User: The site on the bacterial ribonuclease VapC mixes greasy helical surface with acidic and amide side chains. How can a 64-residue minibinder cover the hydrocarbon without taking water from polar groups and leaving them unpartnered?

Target sequence: MSPKRYVFDTYAVLALIEDEPGAQTVAEIITAQEPEIFMSIISLGEIYYILLRRKGEQVAEEVVKNTLAEESLVLVEATWTKVRDAARIKAKGRLSYADSFVLSLGKELDAPVVTGDPEILASAGGIGVEIIWIGK

Starting binder: MTRRERLLADQAHARAVIARFEAIVARGNRTSPKMRAKGNYVSPLFQSALGVLRDFLARVERAL

Modelled complex:
């Protein structure tokens, strides 16, 4: 069987951490047989500052450390090639810059994006990226 | 709803979610060759999520 590839955005990780709708789906992907999970470093930065605001520094640092320690998760650095590809998507739509990195990664990897962000969902079809919806 | 009723509901909810997440971890340990090869591997993200829930439960139980 082929390994399943996924792109996690900020929403997916926060849903798990804060037990929001979609937490179960995220948990099941992480425990699947040999998943491949990809995350933009920009999404990691969003996780950090959101948790810093909501839960404080201790929780924010712990979640980032544990995200980086997740064996099935590959953090994707923001090289110029990655930045340029995201910027091309940003220029064409109303996505945030951070969301543009997420969709760009999903397109590059031909992998579904796991999210509950309506702006990502609305833009994904136009660039041929599959969404695993975990929002309300 | 009274304050006590809200605290009891929060306690019950937190306990239920913790149990559900622990069951997911146990299932992963049984089925993943990678997790079996590492012994009792537990996803670091689940550890974070469980930690947040357990801290919340402790605060609720102190308020009861």
């Amino acid at each position: 069987m082929s390994p399943k590839r996924y792109v996690f955005d900020t929403y997916a990780v926060l849903a798990l951490i804060e037990d929001e709708p979609g937490a179960q789906t995220v948990a099941e992907i992480i425990t699947a047989q040999e998943p491949e999970i990809f995350m933009s470093i920009i999404s990691l930065g969003e996780i950090y500052y959101i948790l810093l605001r909501r839960k404080g520094e201790q929780v924010a640092e712990e979640v980032v450390k544990n995200t980086l320690a997740e064996e099935s998760l590959v953090l994707v650095e923001a090289t110029w090639t990655k930045v340029r590809d995201a910027a091309r998507i940003k220029a064409k739509g109303r996505l945030s810059y951070a969301d543009s990195f997420v969709l760009s990664l999903g397109k590059e990897l031909d992998a579904p994006v796991v999210t509950g962000d309506p702006e990502i969902l609305a833009s994904a079809g136009g660039i041929g990226v599959e969404i695993i919806w975990i929002g309300k | 709803m009274t304050r006590r009723e809200r605290l009891l509901a929060d306690q019950a909810h937190a306990r239920a979610v913790i149990a559900r997440f622990e069951a997911i971890v146990a299932r992963g340990n049984r089925t993943s060759p990678k997790m079996r090869a590492k012994g009792n591997y537990v996803s670091p993200l689940f550890q974070s999520a469980l930690g947040v829930l357990r801290d919340f439960l402790a605060r609720v139980e102190r308020a009861l």

Reply: We can compare each mutant with its parent, the best design up to that point. Every effect on binding described here, like every structure, is computed rather than measured. Replacements are always in the binder.

User: Give a verdict on I24E with P33S: tighter, looser, or same binding?

Reply: About the same, as predicted, so the parent stays. In binder helix 1, I24 rests against target T31, whereas glutamate hydrogen-bonds to target Q24 and T31 but sits near the like charge of target E28. In helix 2, P33S exchanges packing on target Q33 for a hydrogen bond to target E34. Binder R27 and K34 also pick up contacts, so gains and costs may cancel.

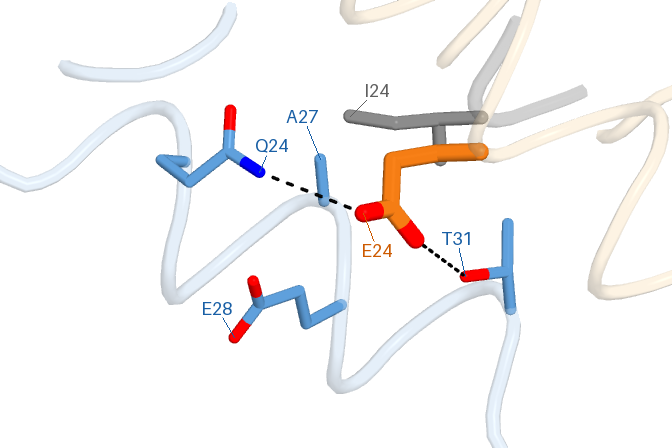
I24E beside target Q24, A27, E28 and T31, with the old side chain gray, the new one orange and target residues blue. Here and below, any dashes link polar atoms that lie close in one sampled model; only those that persist from model to model count as bonds in the text.

User: How do S43Q and L45E affect recognition of the target?

Reply: Predicted recognition suffers. In the parent, loop residue S43 hydrogen-bonds to target E70, and L45 in helix 3 nestles against target V13, L16 and I17. The mutant cannot be placed reliably, so its contacts are unknown, but a carboxylate plausibly suits that greasy patch poorly.

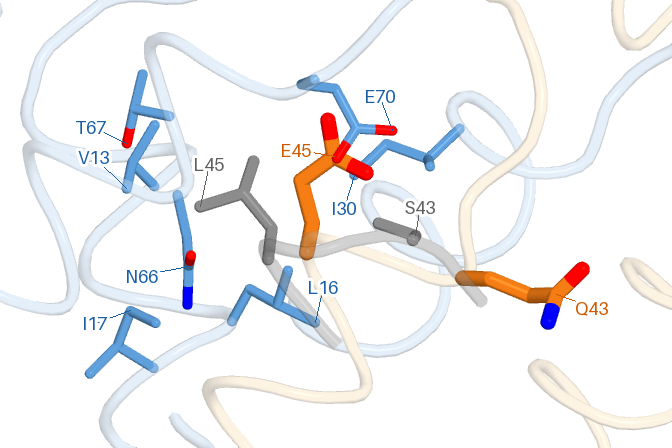
L45E and S43Q laid onto the parent's pose, near target V13, L16, I17 and E70.

User: Sort F21W with A49W into one of three bins: stronger binder, weaker binder, or no change.

Reply: Weaker binder, by prediction. Binder F21 in helix 1 touches target L16, and binder A49 in helix 3 touches target L16 and I17. No trustworthy arrangement emerges for the mutant. Two tryptophans may overcrowd the same patch.

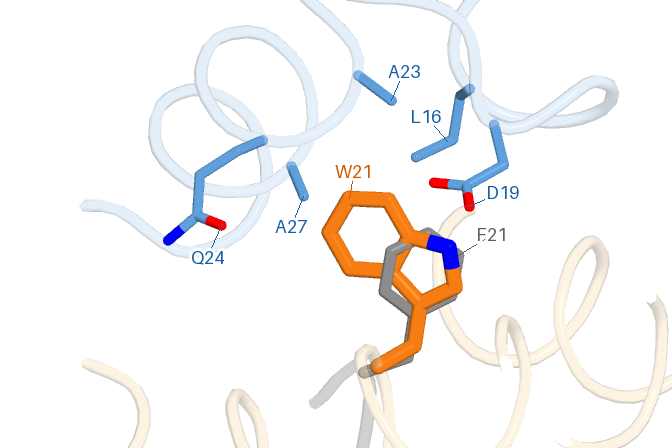
F21W among target L16, D19, A23, Q24 and A27.

User: What is the verdict on F46I: tighter, looser, or the same?

Reply: Much tighter in the model, and this mutant becomes the parent. The phenylalanine in helix 3 lies against target L16 and A27, while isoleucine meets target A27 and I30. Helix 1 gains packing too: binder R20 on target Q24, binder F21 on target A23, and binder I24 on target E28. The smaller, branched side chain probably lets both helices settle against the target.

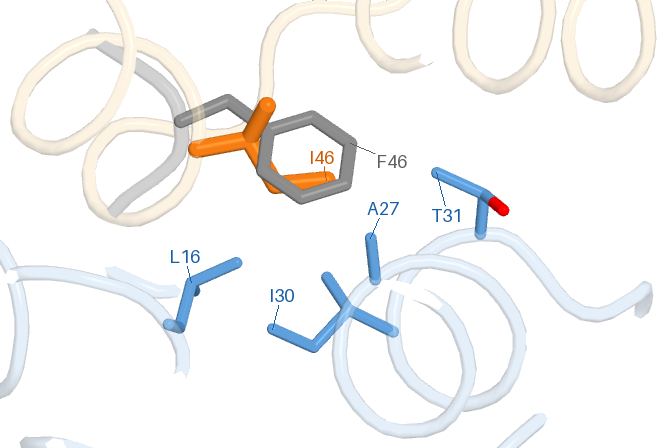
F46I beside target L16, A27, I30 and T31.

User: Help me understand what H13K with P44M does to recognition.

Reply: Recognition is expected to suffer. Binder H13 in helix 1 hydrogen-bonds to target D19, but lysine finds no lasting partner. At the start of helix 3, P44 fits against target N66, A69 and E70. Methionine keeps the packing on the first two, and its backbone hydrogen bond switches from target N66 to E70. Either replacement could be responsible.

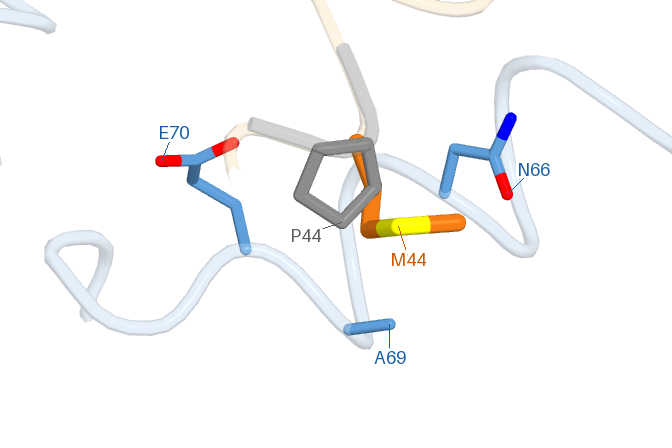
P44M beside target N66, A69 and E70.

User: Which bin takes R20K with I46V: stronger, weaker, or unchanged?

Reply: Weaker, as computed. Lysine still leans on target Q24 but lacks arginine's hydrogen bond to it. Valine reaches target A27 and I30 as isoleucine does, with one carbon fewer to fill the space. Both conservative replacements may give something up.

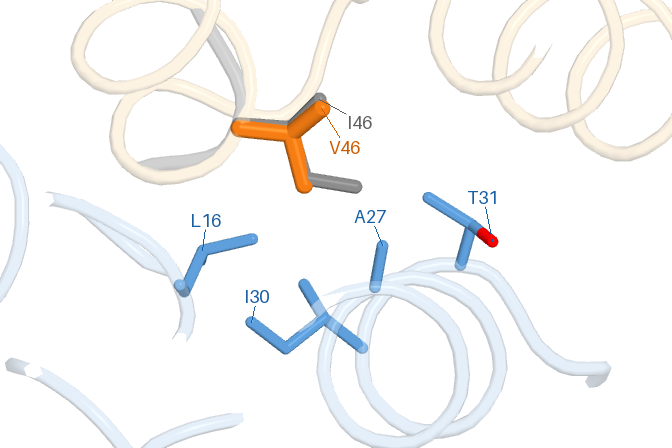
I46V near target L16, A27, I30 and T31.

User: Is binding tighter, looser, or the same with R27K and A49F?

Reply: Far looser, the prediction says. Binder R27 in helix 1 forms a salt bridge with target E28, which lysine fails to keep. Phenylalanine retains alanine's contacts with target L16 and I17 and extends to target D19, while binder P44 loses its backbone hydrogen bond to target N66. The ring may be pushing helix 3 out of position.

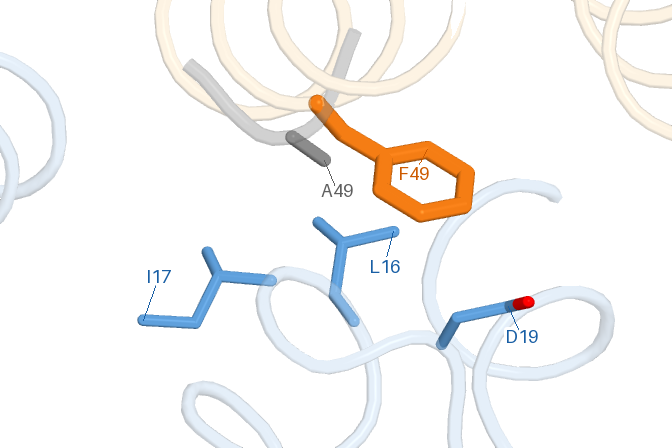
A49F beside target L16, I17 and D19.

User: How well does the binder recognise the target with I24S and R27H?

Reply: Predicted recognition looks essentially the same, and neither is kept. Binder I24 spans target Q24, A27, E28 and T31; serine instead hydrogen-bonds to target Q24 and the T31 backbone. Histidine drops the salt bridge to target E28, suggesting that it is dispensable. Elsewhere, binder L53 gains contact with target D19, and binder Y41 loses its hydrogen bond to target E70.

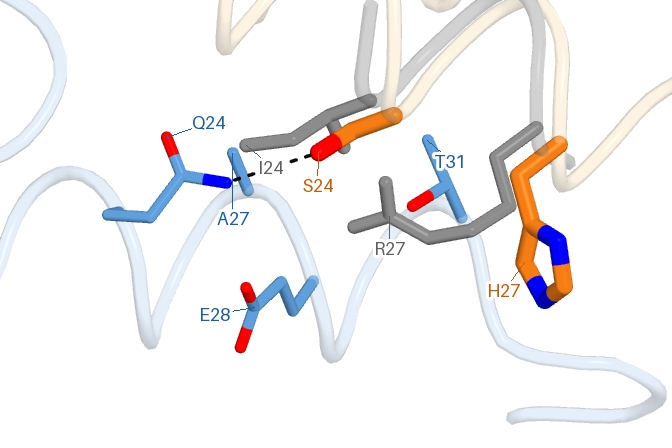
I24S and R27H facing target Q24, A27, E28 and T31.

User: Sort Y41L with L45E: stronger, weaker, or no change?

Reply: A much weaker binder is predicted, with no dependable bound structure. Leucine lacks the hydroxyl of loop residue Y41, which hydrogen-bonds to target E70. In this parent, L45 sits against target I30 and T67, where burying a charge would probably be costly.

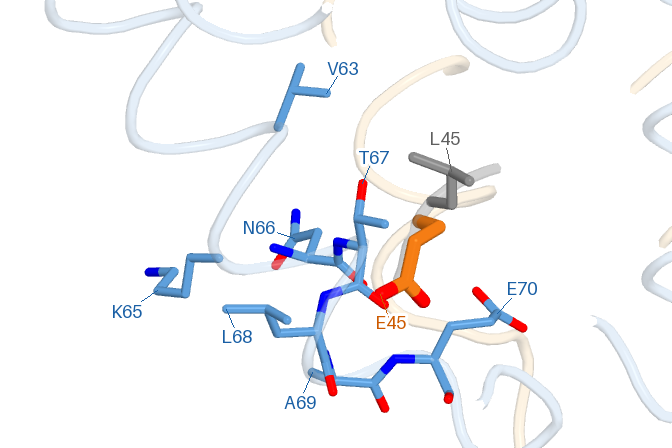
L45E superimposed on the parent's pose, near target N66, T67 and E70.

User: Your verdict on R20S with S32Y?

Reply: About the same modelled binding, so the parent stands. Serine only grazes target Q24, where arginine both packs and hydrogen-bonds. In the binder loop, S32 touches target Q33, and tyrosine covers target A32 as well. That may offset the losses, which include binder K38's salt bridge to target E71.

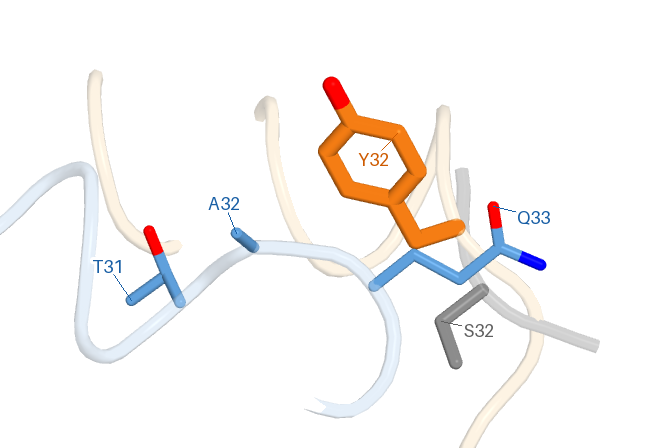
S32Y beside target T31, A32 and Q33.

User: I wonder what S32N with G51N does to recognition.

Reply: Recognition improves in the prediction, and both join F46I in the parent. Binder N32 keeps serine's contact with target Q33, adds packing on target A32 and hydrogen-bonds to that residue's backbone. In helix 3, where glycine has no stable contact, N51 hydrogen-bonds to target E62. The amides seem to outweigh the loss of binder Y41's bond to target E70, though their shares cannot be separated.

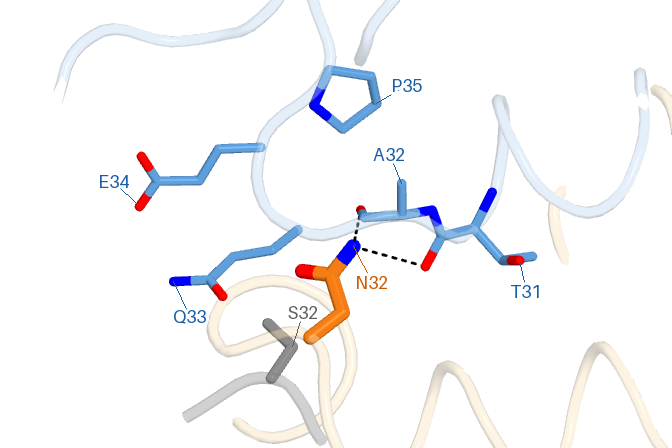
S32N alongside target T31, A32, Q33, E34 and P35.

User: Where does I24T with I46A belong: stronger, weaker, or unchanged?

Reply: Much weaker, by computation. Threonine hydrogen-bonds to target Q24 and keeps packing on target A27 and E28, but not T31. Alanine gives up isoleucine's fit against target A27 and I30, merely brushing target L16 and I30, and binder L45 loses target I30 too. Since other mutants tolerate polar residues at binder position 24, a gap at 46 is the likelier cause.

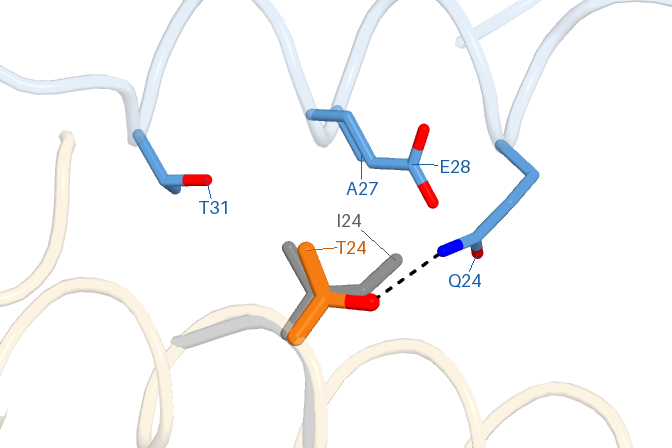
I24T near target Q24, A27, E28 and T31.

User: Tighter, looser, or the same for L45Y with I46V?

Reply: Far looser is the prediction, and the mutant's placement is uncertain. The parent's L45 and I46 both press on target I30, and also touch target T67 and A27 respectively. Enlarging one while trimming the other may spoil that shared fit.

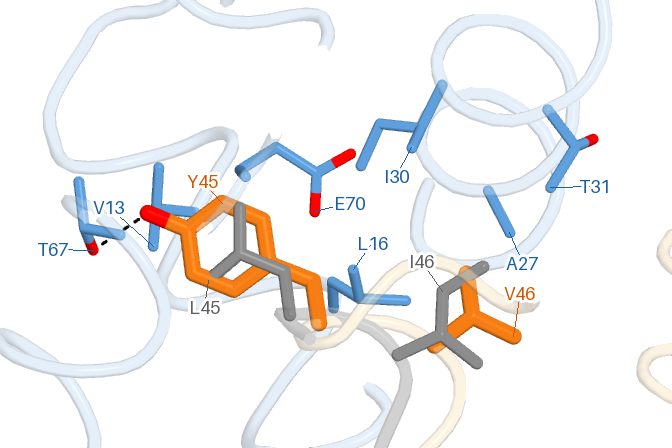
L45Y and I46V among target L16, A27, I30 and T67.

User: What happens to recognition with R27W and L45E?

Reply: It is predicted to suffer badly, and no convincing complex is found. Binder R27 hardly reaches target E28 in this parent, whereas binder L45 packs against target I30 and T67. Every mutant containing L45E fares poorly, which points to the glutamate, although it never appears alone.

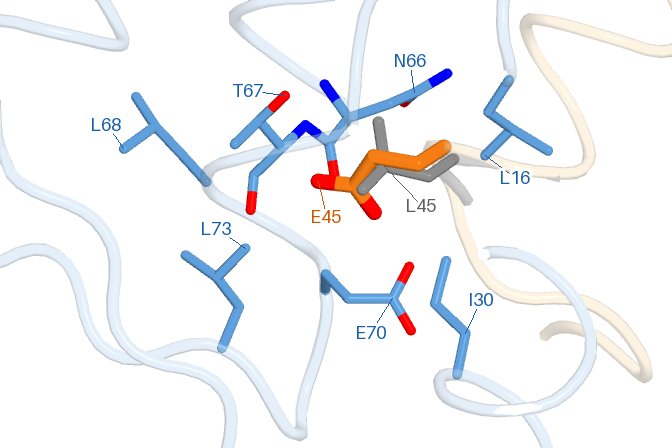
L45E overlaid on the parent's pose, near target I30, T67, E70 and L73.

User: Pick a bin for K38R: stronger, weaker, or no change.

Reply: No real change is predicted, so lysine stays. From helix 2, either side chain forms a salt bridge with target E71. The two positive groups appear interchangeable here.

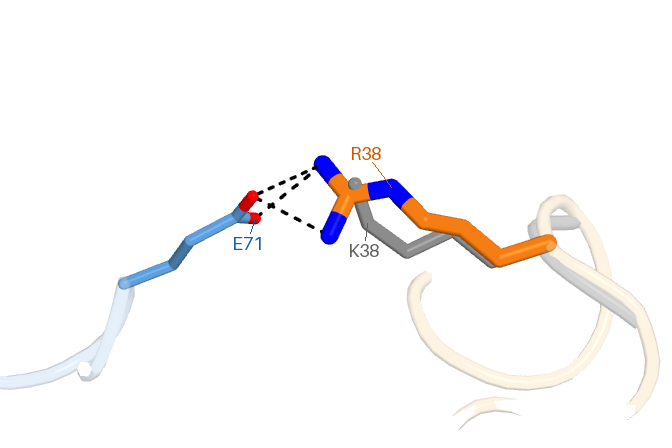
K38R beside target E71.

User: Give a verdict on R20M with S43P.

Reply: Much tighter, as modelled, and both pass into the parent. Methionine packs against target Q24, as arginine does. Proline exchanges serine's hydrogen bond to target E70 for nonpolar contact with target I30, and may also stiffen the loop entering helix 3. That is the more visible change, but methionine could contribute too.

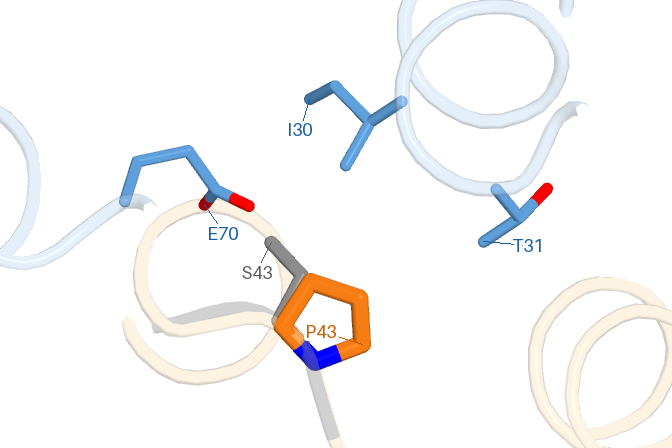
S43P near target I30, T31 and E70.

User: How does recognition respond to N32L with P43N?

Reply: It suffers greatly in the prediction. Leucine touches target A32 and Q33 but cannot make asparagine's hydrogen bonds to the backbone of target T31 and A32. Binder N43 still meets target I30 and adds a hydrogen bond to target E70, and binder K34 gains a salt bridge to target E71. Yet binder M35, P44 and L45 lose packing on target T31, E70 and I30 respectively. The new polar contacts apparently cannot repay the poorer fit.

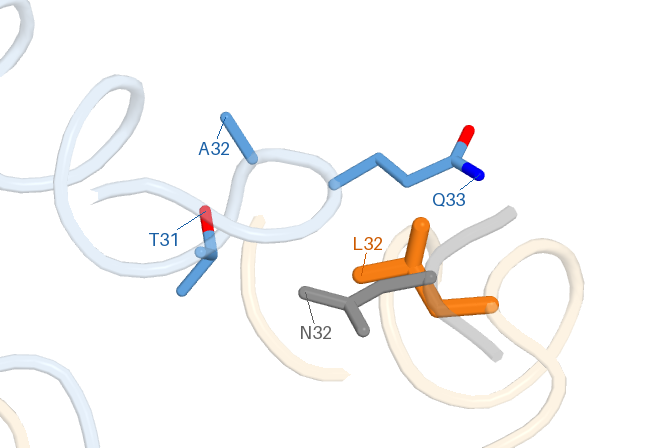
N32L beside target T31, A32 and Q33.

User: Would you class P44I with A49S as stronger, weaker, or unchanged?

Reply: Much weaker, according to the model. Isoleucine keeps proline's packing on target N66 and A69, but the backbone hydrogen bond moves from target N66 to E70. Serine bonds to the backbone of target L16 in place of alanine's packing on target L16 and I17. Binder N32 and L45 gain some packing, but binder N51 loses target E62, suggesting that helix 3 shifts.

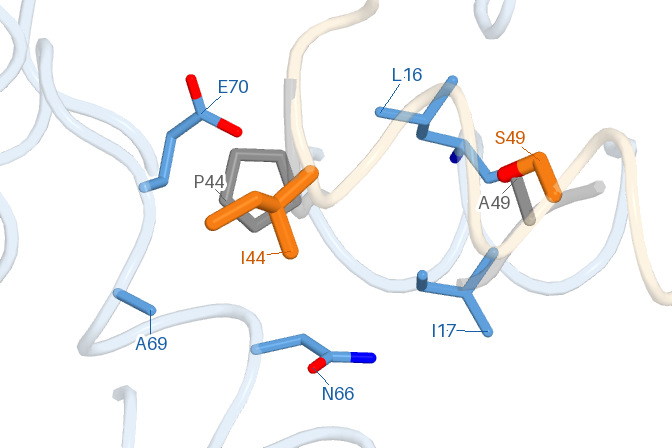
P44I and A49S with target L16, I17, N66, A69 and E70.

User: Does G28A with L53V give tighter, looser, or the same binding?

Reply: Much the same predicted binding, so neither is carried forward. In helix 1, alanine rests on target T31, which glycine scarcely reaches. In helix 3, valine loses leucine's glancing contact with target D19. Both positions seem peripheral.

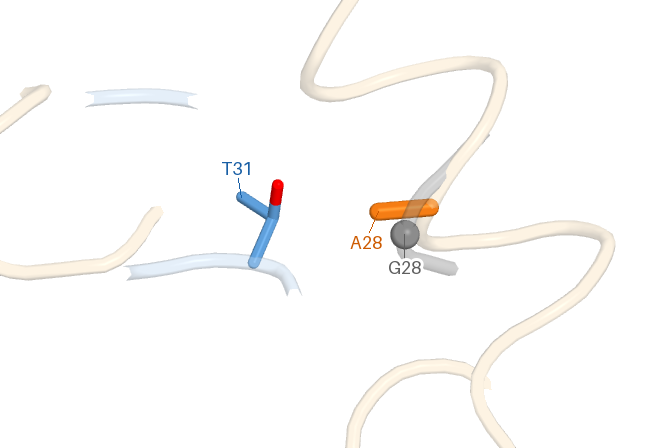
G28A beside target T31.

User: Which design comes out best, and what does this target want from a binder?

Reply: The best carries R20M, S32N, S43P, F46I and G51N, and is predicted to bind far better than the start, with a confidently modelled interface.

Its sequence: MTRRERLLADQAHARAVIAMFEAIVARGNRTNPKMRAKGNYVPPLIQSALNVLRDFLARVERAL

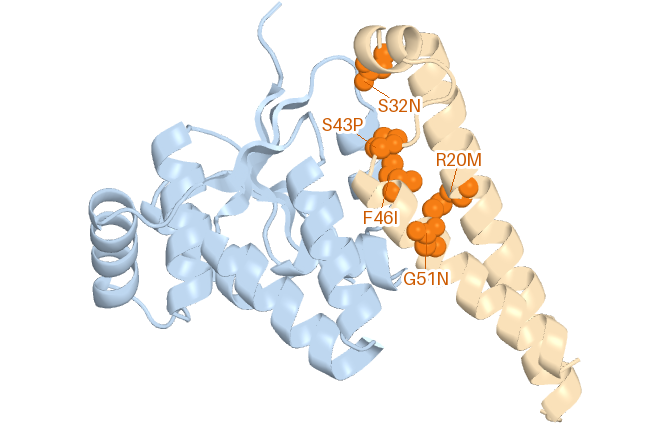
The whole final complex, with the target pale blue, the binder pale orange and side chains that differ from the start as orange spheres.

The predictions favor a closely fitted nonpolar core. Binder P43, L45 and I46 gather around target I30, binder P44 sits against target N66, A69 and E70, and binder F21 and the small A49 cover target L16. Isoleucine at 46 has the clearest support, since the other retained replacements arrive in pairs.

Around that core, they favor polar groups with partners: binder N32 with the backbone of target T31 and A32, binder N51 with target E62, binder H13 with target D19, and lysine or arginine at binder 38 with target E71. Binder M20 lies along target Q24, though positions 20, 24 and 27 of the binder accept some variety.

The binder changes they disfavor, judging from paired replacements, are a negative charge or aromatic ring at 45, a side chain shorter than isoleucine at 46, bulk or a hydroxyl at 49, and loss of proline at 43 or 44.